The surface this nanobody covers on KhpA, an RNA-binding protein from Bacillaceae, is mostly helical, with leucine, valine and alanine side chains bordered by a cluster of arginines. Structures and binding effects here are model predictions, not experimental findings.

Target: MGQTIELVKTLVKALVEHPEEVHVTEQVQEREVRFRLTVHPEDIRHVIGRRGRTIQAIRTVVAAAMASPGMRIHLEVHQREGVEE

Starting nanobody: QVQLQESGGGLVQAGGSLRLSCATSTHLSSNYAVAWFRQAPGKEREFVAVLPLRGGLTDYANSVKNRFTISRDNAKNTVYLQMNSLKPEDTAVYYCAALDLVPRDDGGPPEPNWGQGTQVTVSS

Structure prediction before any mutation:
């Protein structure tokens, strides 16, 4: 089930200054799909957009791509964390 | 409000090629992405290809990789989907969609603008 996740990655990479730091994971439940977007801290604002409208735009096209009526799409944006801590 | 019109569909033999066009009513800024979707009868709509207009990588559904190419002609306000090595499984109505990735605060809901669709039929 990776085709929608690739759409998300492509859109996010087009918005950020550090596309190599973009990471996306997907968790599917019965009526919900949750995408966890990890980006460079400086890019959080570019993905969210003013008043959250950019991340909302991404959500709407992802919902269209999922083709699953009644499925709730949730996008979470997180900054990259250091694993060596 | 941006309006989109698809064209270029038709009937083609397996192994053949078609080029779909998605003409937009106005020039789309680099804040947009254009995507193609398709829907076969009785099936769910599926993603086919996406082109962010700001630049960067295009992407494709696995089922069409290496056979389909999405591109843009800025001079004509048109995005294309070149479809090669067509298979009967590619039979569907194809839709283009435009999404403003940096929507204005005073705009309506940040939703894609959709075309009406164009039929592609691939005979075996």
């Amino acid at each position: 089930m990776g085709q929608t996740i690739e759409l998300v990655k492509t859109l996010v990479k087009a918005l950020v200054e550090h596309p190599e730091e973009v990471h996306v994971t997907e968790q599917v439940q019965e009526r919900e799909v949750r995408f966890r977007l990890t980006v460079h801290p400086e890019d959080i604002r570019h993905v969210i957009g003013r008043r959250g409208r950019t991340i909302q735009a991404i959500r709407t096209v992802v919902a269209a791509a999922m083709a699953s009526p009644g499925m709730r799409i949730h996008l979470e944006v997180h900054q990259r964390e250091g694993v060596e801590e | 409000q941006v309006q989109l019109q698809e064209s270029g569909g038709g009937l083609v033999q397996a192994g053949g090629s078609l080029r779909l066009s998605c003409a937009t009513s106005t020039h789309l800024s680099s804040n947009y992405a254009v995507a193609w979707f398709r829907q076969a009868p009785g099936k769910e709509r599926e993603f086919v290809a996406v082109l962010p207009l700001r630049g960067g990588l295009t992407d494709y559904a696995n089922s069409v990789k290496n056979r389909f190419t999405i591109s843009r002609d800025n001079a004509k306000n048109t995005v294309y989907l070149q479809m090669n090595s067509l298979k009967p499984e590619d039979t569907a109505v194809y839709y283009c969609a435009a999404l403003d990735l940096v929507p204005r605060d005073d705009g309506g809901p940040p939703e894609p603008n959709w075309g009406q669709g164009t039929q592609v039929t691939v005979s075996s």

Numbering is sequential along each chain, without an antibody scheme. All substitutions are in the nanobody, and each mutant is built on and compared with the baseline, the best design so far.

Q: What does p.Pro52Val/p.Pro103Asp/p.Pro109Trp do?

A: Predicted affinity decreases sharply, and no reliable complex emerges. In the baseline, Pro52 in CDR2 rests on target Thr10 and Ala14, while in CDR3 Pro103 lies against target Arg53 and Pro109 grazes it. Removing three prolines may loosen the loops, but no single substitution can be blamed.

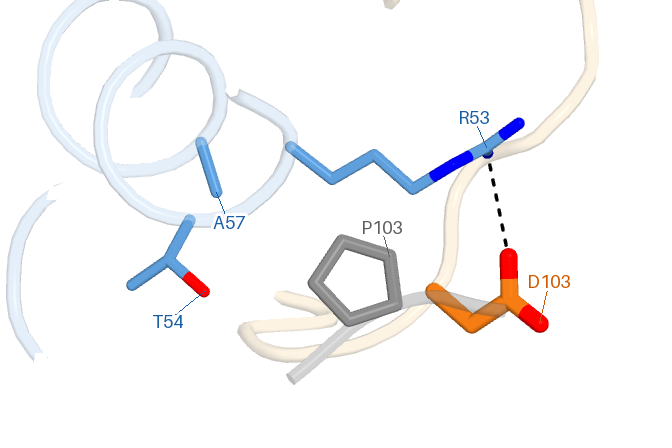
Position 103 with p.Pro103Asp (old side chain gray, new orange) near target Arg53, Thr54 and Ala57 (blue). The close-ups each come from a single predicted structure, whose polar contacts are dashed; the text counts only contacts that most of the models share.

Q: How does p.Arg54Leu in CDR2 fare?

A: Predicted affinity decreases. Arginine brushes target Ala14 and Leu15, and leucine brushes only Ala14. Such faint contacts do not explain the loss.

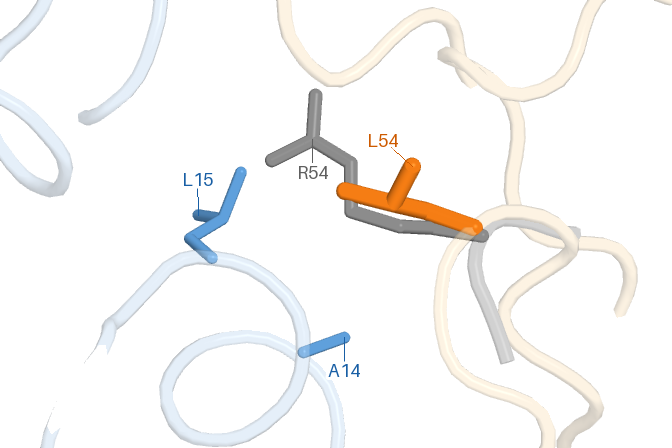
The p.Arg54Leu site beside target Ala14 and Leu15.

Q: What follows from p.Gly108Pro in CDR3?

A: Predicted affinity holds steady. Both residues hydrogen-bond to target Arg53 through their backbone, so glycine's flexibility seems unnecessary here.

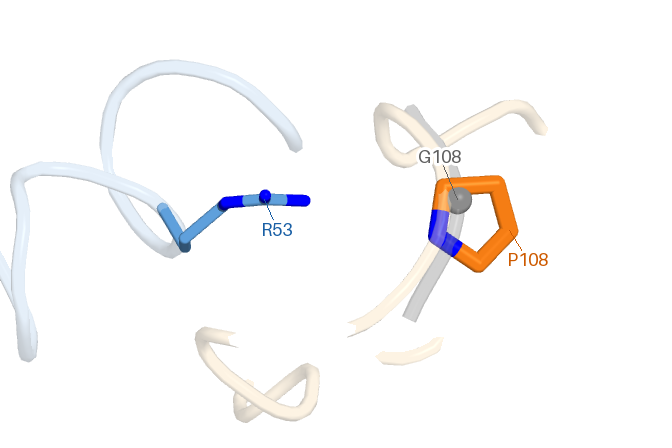
The p.Gly108Pro site with target Arg53.

Q: What is the effect of p.Asp59Arg in CDR2?

A: There is a decrease in predicted affinity. Aspartate sits near the like-charged target Glu6 and hydrogen-bonds to target Thr10. Arginine forms a salt bridge with Glu6 but loses that hydrogen bond and approaches the positive target Lys13, costs that may outweigh the new bridge.

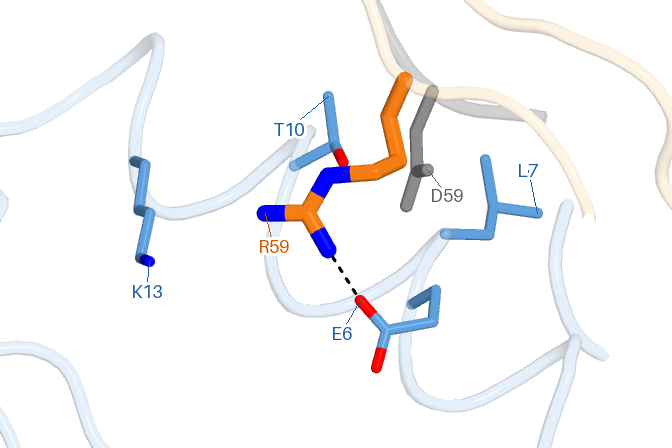
The p.Asp59Arg site among target Glu6, Leu7, Thr10 and Lys13.

Q: How does CDR3 respond to p.Leu101Trp/p.Arg104Trp/p.Pro109Asp?

A: Predicted affinity decreases greatly, with no dependable pose. Baseline Leu101 nestles against target Leu11 and Leu15, and the backbones of Leu101 and Arg104 bond to target Thr54 and Arg53, respectively. Tryptophan may crowd the leucine site, though the three effects cannot be separated.

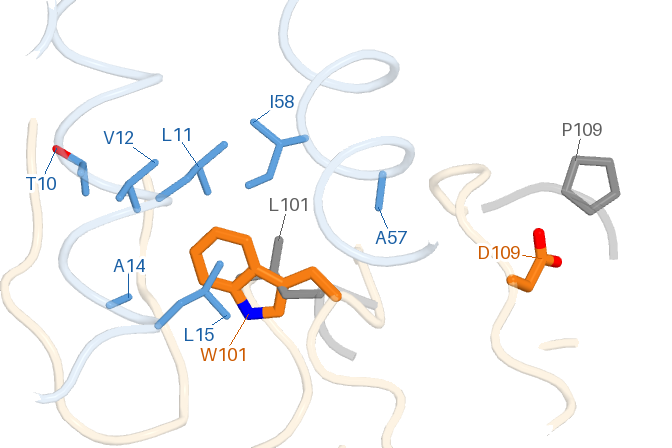
The p.Leu101Trp and p.Pro109Asp sites, with target residues including Leu11, Leu15 and Ile58.

Q: What happens with p.Asp105Tyr in CDR3?

A: The model predicts decreased affinity. Aspartate forms salt bridges with target Arg50 and Arg51, whereas neutral tyrosine merely skims target Arg53. Packing shifts elsewhere in the loop too, but lost charge pairing is the likeliest cause.

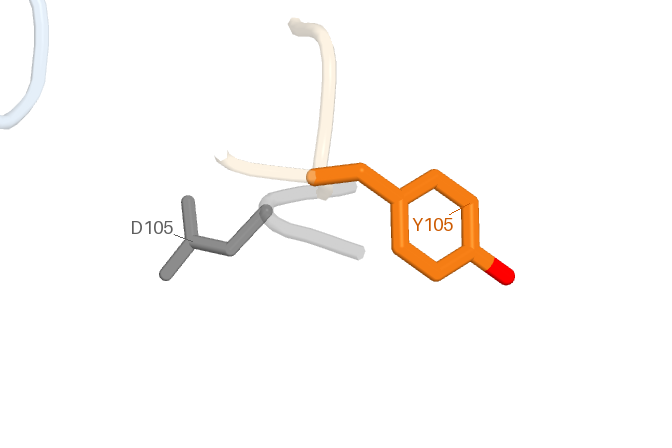
The p.Asp105Tyr site, with the old binder laid onto the new pose and no target residue near enough to draw.

Q: What does p.Pro52Phe do in CDR2?

A: It brings a large decrease in predicted affinity, and the model cannot place the binder with confidence. Proline fits against target Thr10 and Ala14, where a bulky aromatic ring may lack room.

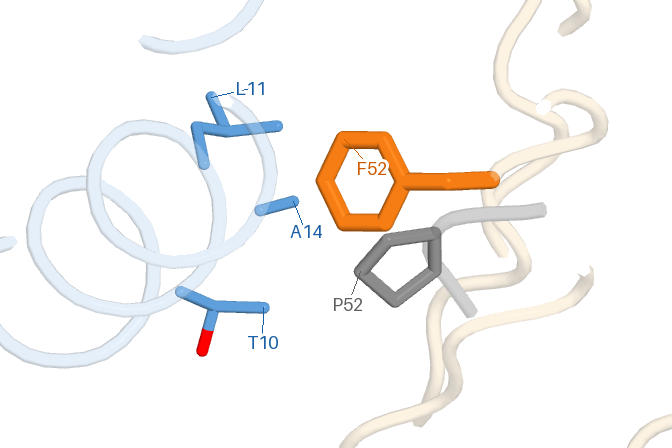
The p.Pro52Phe site by target Thr10, Leu11 and Ala14.

Q: How does p.Leu101Ser/p.Asp105Ser/p.Glu111Ala in CDR3 compare?

A: Predicted affinity decreases steeply, leaving no credible pose. Gone are the side chains that meet target Leu11 and Leu15, pair with target Arg50 and Arg51, and lean on target Thr60. Any or all of these losses could matter.

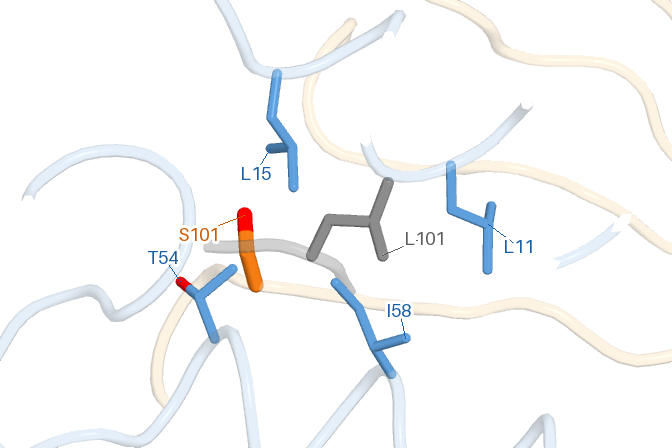
The p.Leu101Ser site, with the mutant laid onto the baseline pose, near target Leu11, Leu15, Thr54 and Ile58.

Q: What comes of p.Leu99Ile in CDR3?

A: Predicted affinity increases greatly, and this mutant becomes the baseline. Both isomers contact target Ala57 and Val61, but the surroundings shift. Framework Phe37 and Phe47 gain target Ala64 and Ala65, respectively. Binder Asp59 loses its hydrogen bond to target Thr10 and packs against target Glu6 without the earlier charge conflict. Isoleucine's branching near the backbone may seat the whole binder better.

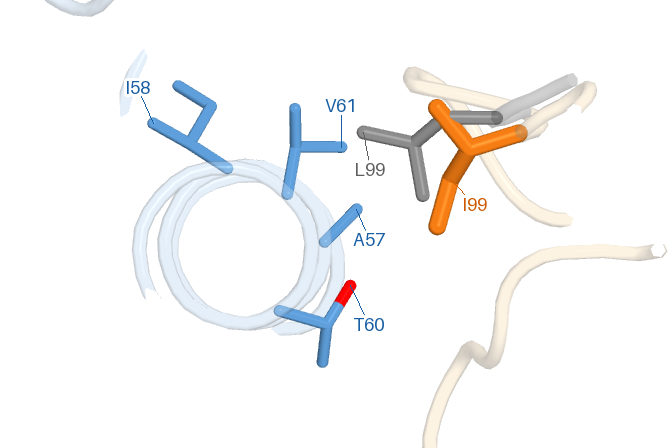
The p.Leu99Ile site facing target Ala57, Ile58, Thr60 and Val61.

Q: What does p.Gly55Lys/p.Ile99Val/p.Pro112Leu do?

A: Predicted affinity increases, and all three substitutions enter the baseline. In CDR2, where glycine has no lasting contact, Lys55 hydrogen-bonds to the backbone of target Lys13 and Val16 and lies against target Ala14. In CDR3, Val99 only grazes target Ala57 and Val61, but Leu112 covers target Thr60 and Val61, where proline just brushes Thr60. The new contacts plausibly help, though none is tested alone.

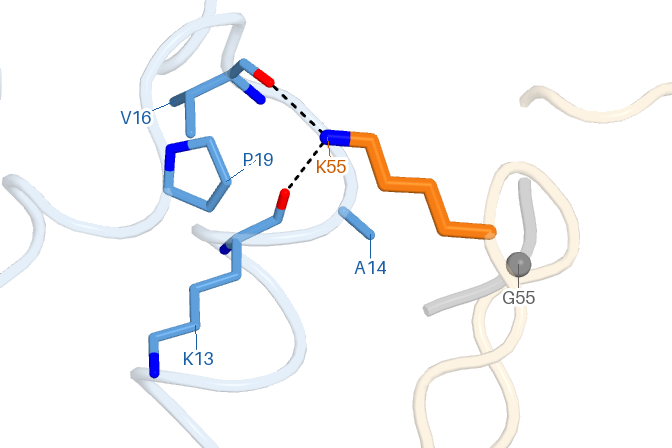
The p.Gly55Lys site near target Lys13, Ala14, Val16 and Pro19.

Q: What about p.Ala33Val in CDR1?

A: Predicted affinity is essentially unchanged. Valine firms up a faint contact with target Leu11, but binder Asp106 loses its salt bridge to target Arg51. The two may cancel.

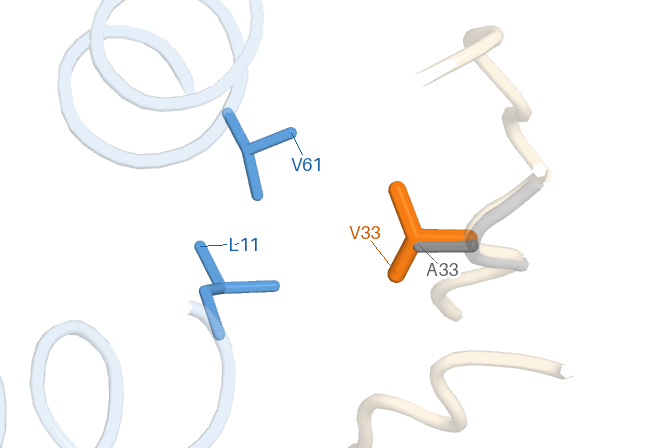
The p.Ala33Val site with target Leu11 and Val61.

Q: How does p.Val50Ala/p.Asp59Asn/p.Asp105Phe fare?

A: It leaves predicted affinity about level. In CDR2, Ala50 nearly lets go of target Leu7, while Asn59 packs there in place of aspartate's hydrogen bond to that residue's backbone. Phe105 gives up a backbone bond to target Arg53. In this baseline binder Asp106 pairs with target Arg50 and Arg51, which may be why Asp105 is now dispensable.

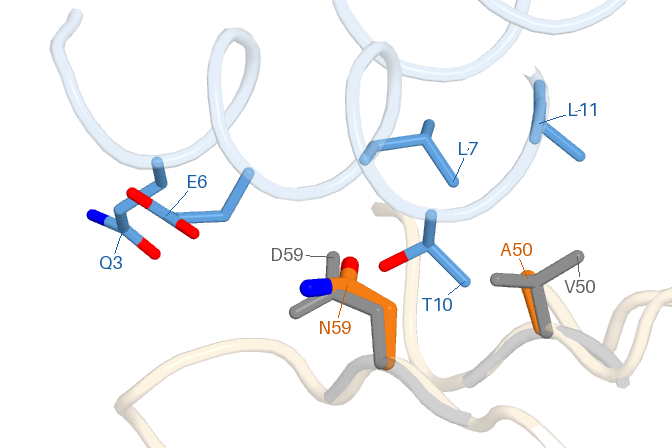
The p.Asp59Asn and p.Val50Ala sites by target Gln3, Glu6, Leu7, Thr10 and Leu11.

Q: What is the effect of p.Gly107Tyr in CDR3?

A: Little changes in predicted affinity. Tyrosine keeps glycine's backbone hydrogen bond to target Arg53, and its ring finds no additional partner.

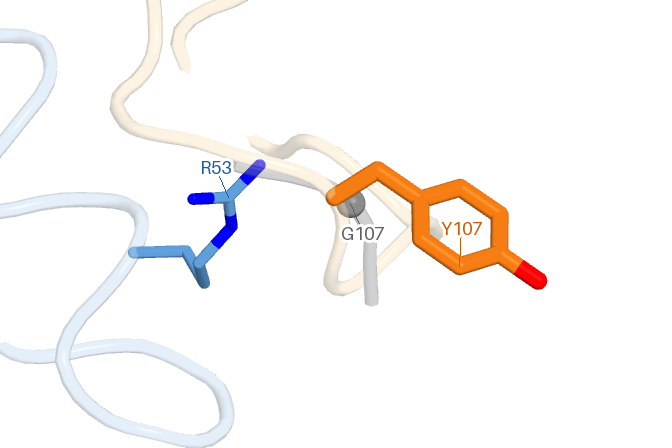
The p.Gly107Tyr site with target Arg53.

Q: What follows from p.Pro103Glu/p.Asp106Glu/p.Gly107Glu in CDR3?

A: Predicted affinity stays much the same. Glu106 preserves the salt bridges to target Arg50 and Arg51, but all three positions lose contact with target Arg53. The extra negative charges find no steady partner, even near these arginines.

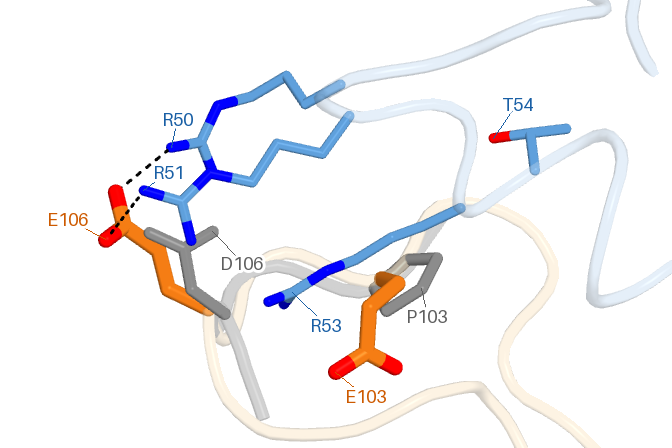
The p.Asp106Glu and p.Pro103Glu sites near target Arg50, Arg51, Arg53 and Thr54.

Q: How does p.Tyr32Trp/p.Pro52Leu/p.Gly107Ser compare?

A: No clear shift appears in predicted affinity. Position 32 in CDR1 has no stable contact either way. Leu52 adds target Leu11 to proline's contacts, while Ser107 loses the backbone bond to target Arg53. In this combination, position 52 accepts a flexible aliphatic side chain.

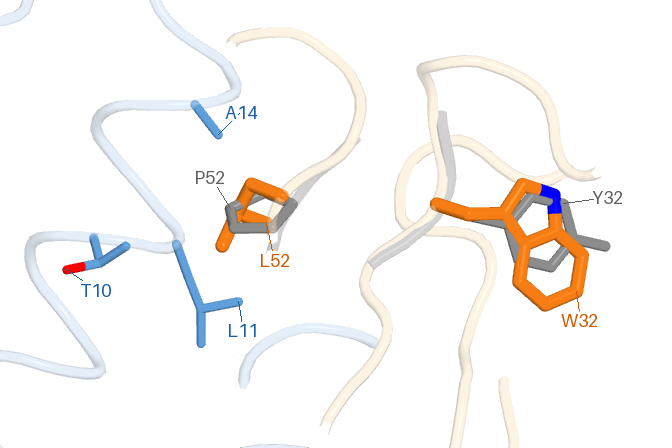
The p.Pro52Leu and p.Tyr32Trp sites, with target Thr10, Leu11 and Ala14.

Q: What happens with p.Leu101Gln in CDR3?

A: Predicted affinity decreases dramatically. Glutamine still touches target Leu15 and hydrogen-bonds to the backbone of target Leu11, but leucine's backbone bond to target Thr54 disappears. Burying a polar amide among hydrophobic residues probably costs more than the new bond repays.

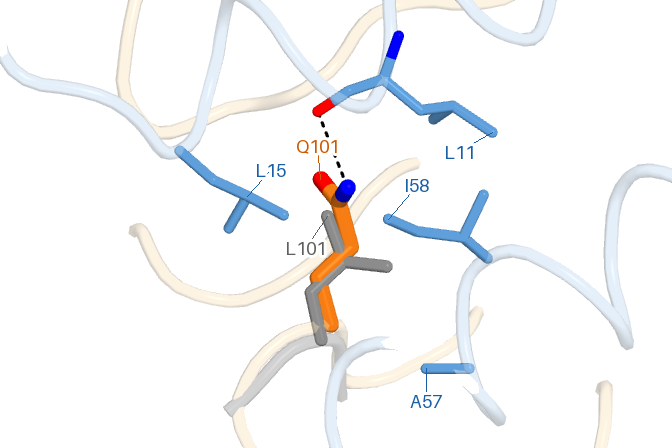
The p.Leu101Gln site among target Leu11, Leu15, Ala57 and Ile58.

Q: What does p.Pro109Gly do in CDR3?

A: Predicted affinity hardly moves. A glancing contact with target Gln56 goes, as do binder Asp106's bridge to target Arg51 and binder Pro110's packing on target Arg53. This stretch seems to tolerate some rearrangement.

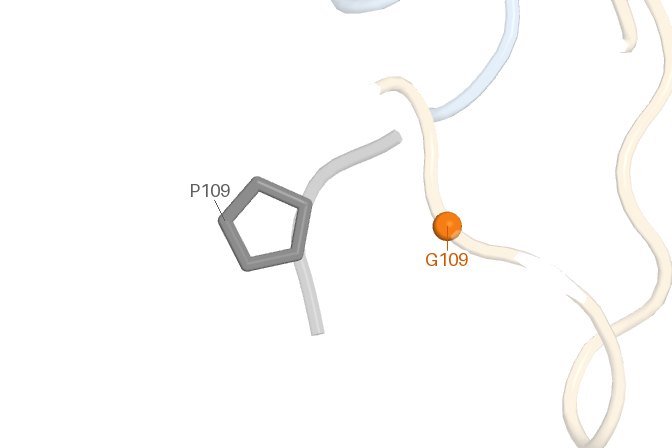
The p.Pro109Gly site, with the old binder laid onto the new pose and no target residue in drawing range.

Q: What comes of p.Arg54Gly/p.Val99Ile/p.Leu112Phe?

A: A severe decrease in predicted affinity follows, with no trustworthy pose. Baseline Val99 and Leu112 both face target Val61, so enlarging them together may overfill that space, even though Ile99 does well alongside Pro112. Losing binder Arg54, with its light touch on target Ala14 and Leu15, could also contribute.

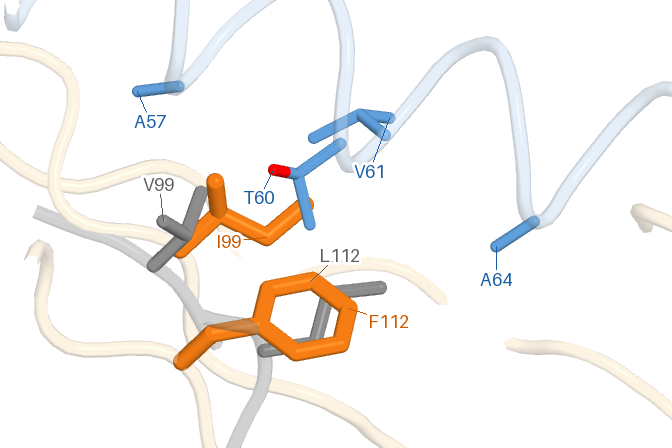
The p.Leu112Phe and p.Val99Ile sites, with the mutant laid onto the baseline pose, by target Ala57, Thr60, Val61 and Ala64.

The best design overall is p.Gly55Lys/p.Leu99Val/p.Pro112Leu relative to the start, with a confidently modelled interface and a large increase in predicted affinity.

Final nanobody: QVQLQESGGGLVQAGGSLRLSCATSTHLSSNYAVAWFRQAPGKEREFVAVLPLRKGLTDYANSVKNRFTISRDNAKNTVYLQMNSLKPEDTAVYYCAAVDLVPRDDGGPPELNWGQGTQVTVSS

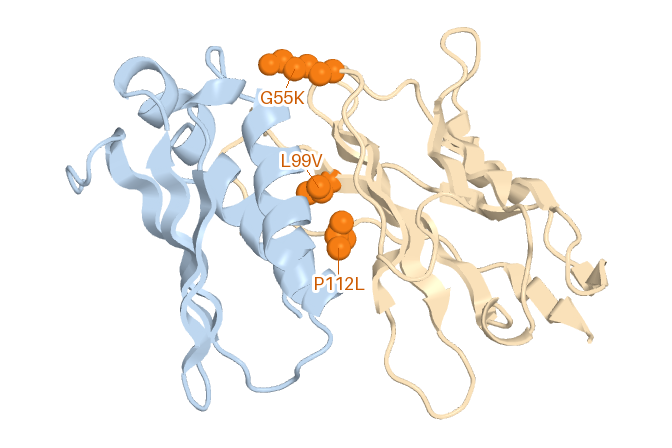
The final complex, with the target pale blue, the binder pale orange and side chains differing from the start as orange spheres.

The predictions favor a binder that fits the target's helices closely. Position 101 wants leucine against target Leu15. Position 99 favors a beta-branched residue near target Ala57 and Val61: isoleucine, or valine when accompanied by Lys55 at the target's Lys13 and Val16 backbone and Leu112 over its Thr60 and Val61. Proline, or possibly leucine, suits position 52, and framework Phe37, Phe47 and Trp114 cover target Leu7, Ala64 and Ala65.

At the arginine cluster, the models favor an acidic residue at binder position 105 or 106 that reaches target Arg50 and Arg51, while positions 107 to 109 tolerate varied side chains. They disfavor glutamine at 101, phenylalanine at 52, arginine at 59 and leucine in place of Arg54. Enlarging 99 and 112 together is also suspect, though that evidence comes from a combined mutant.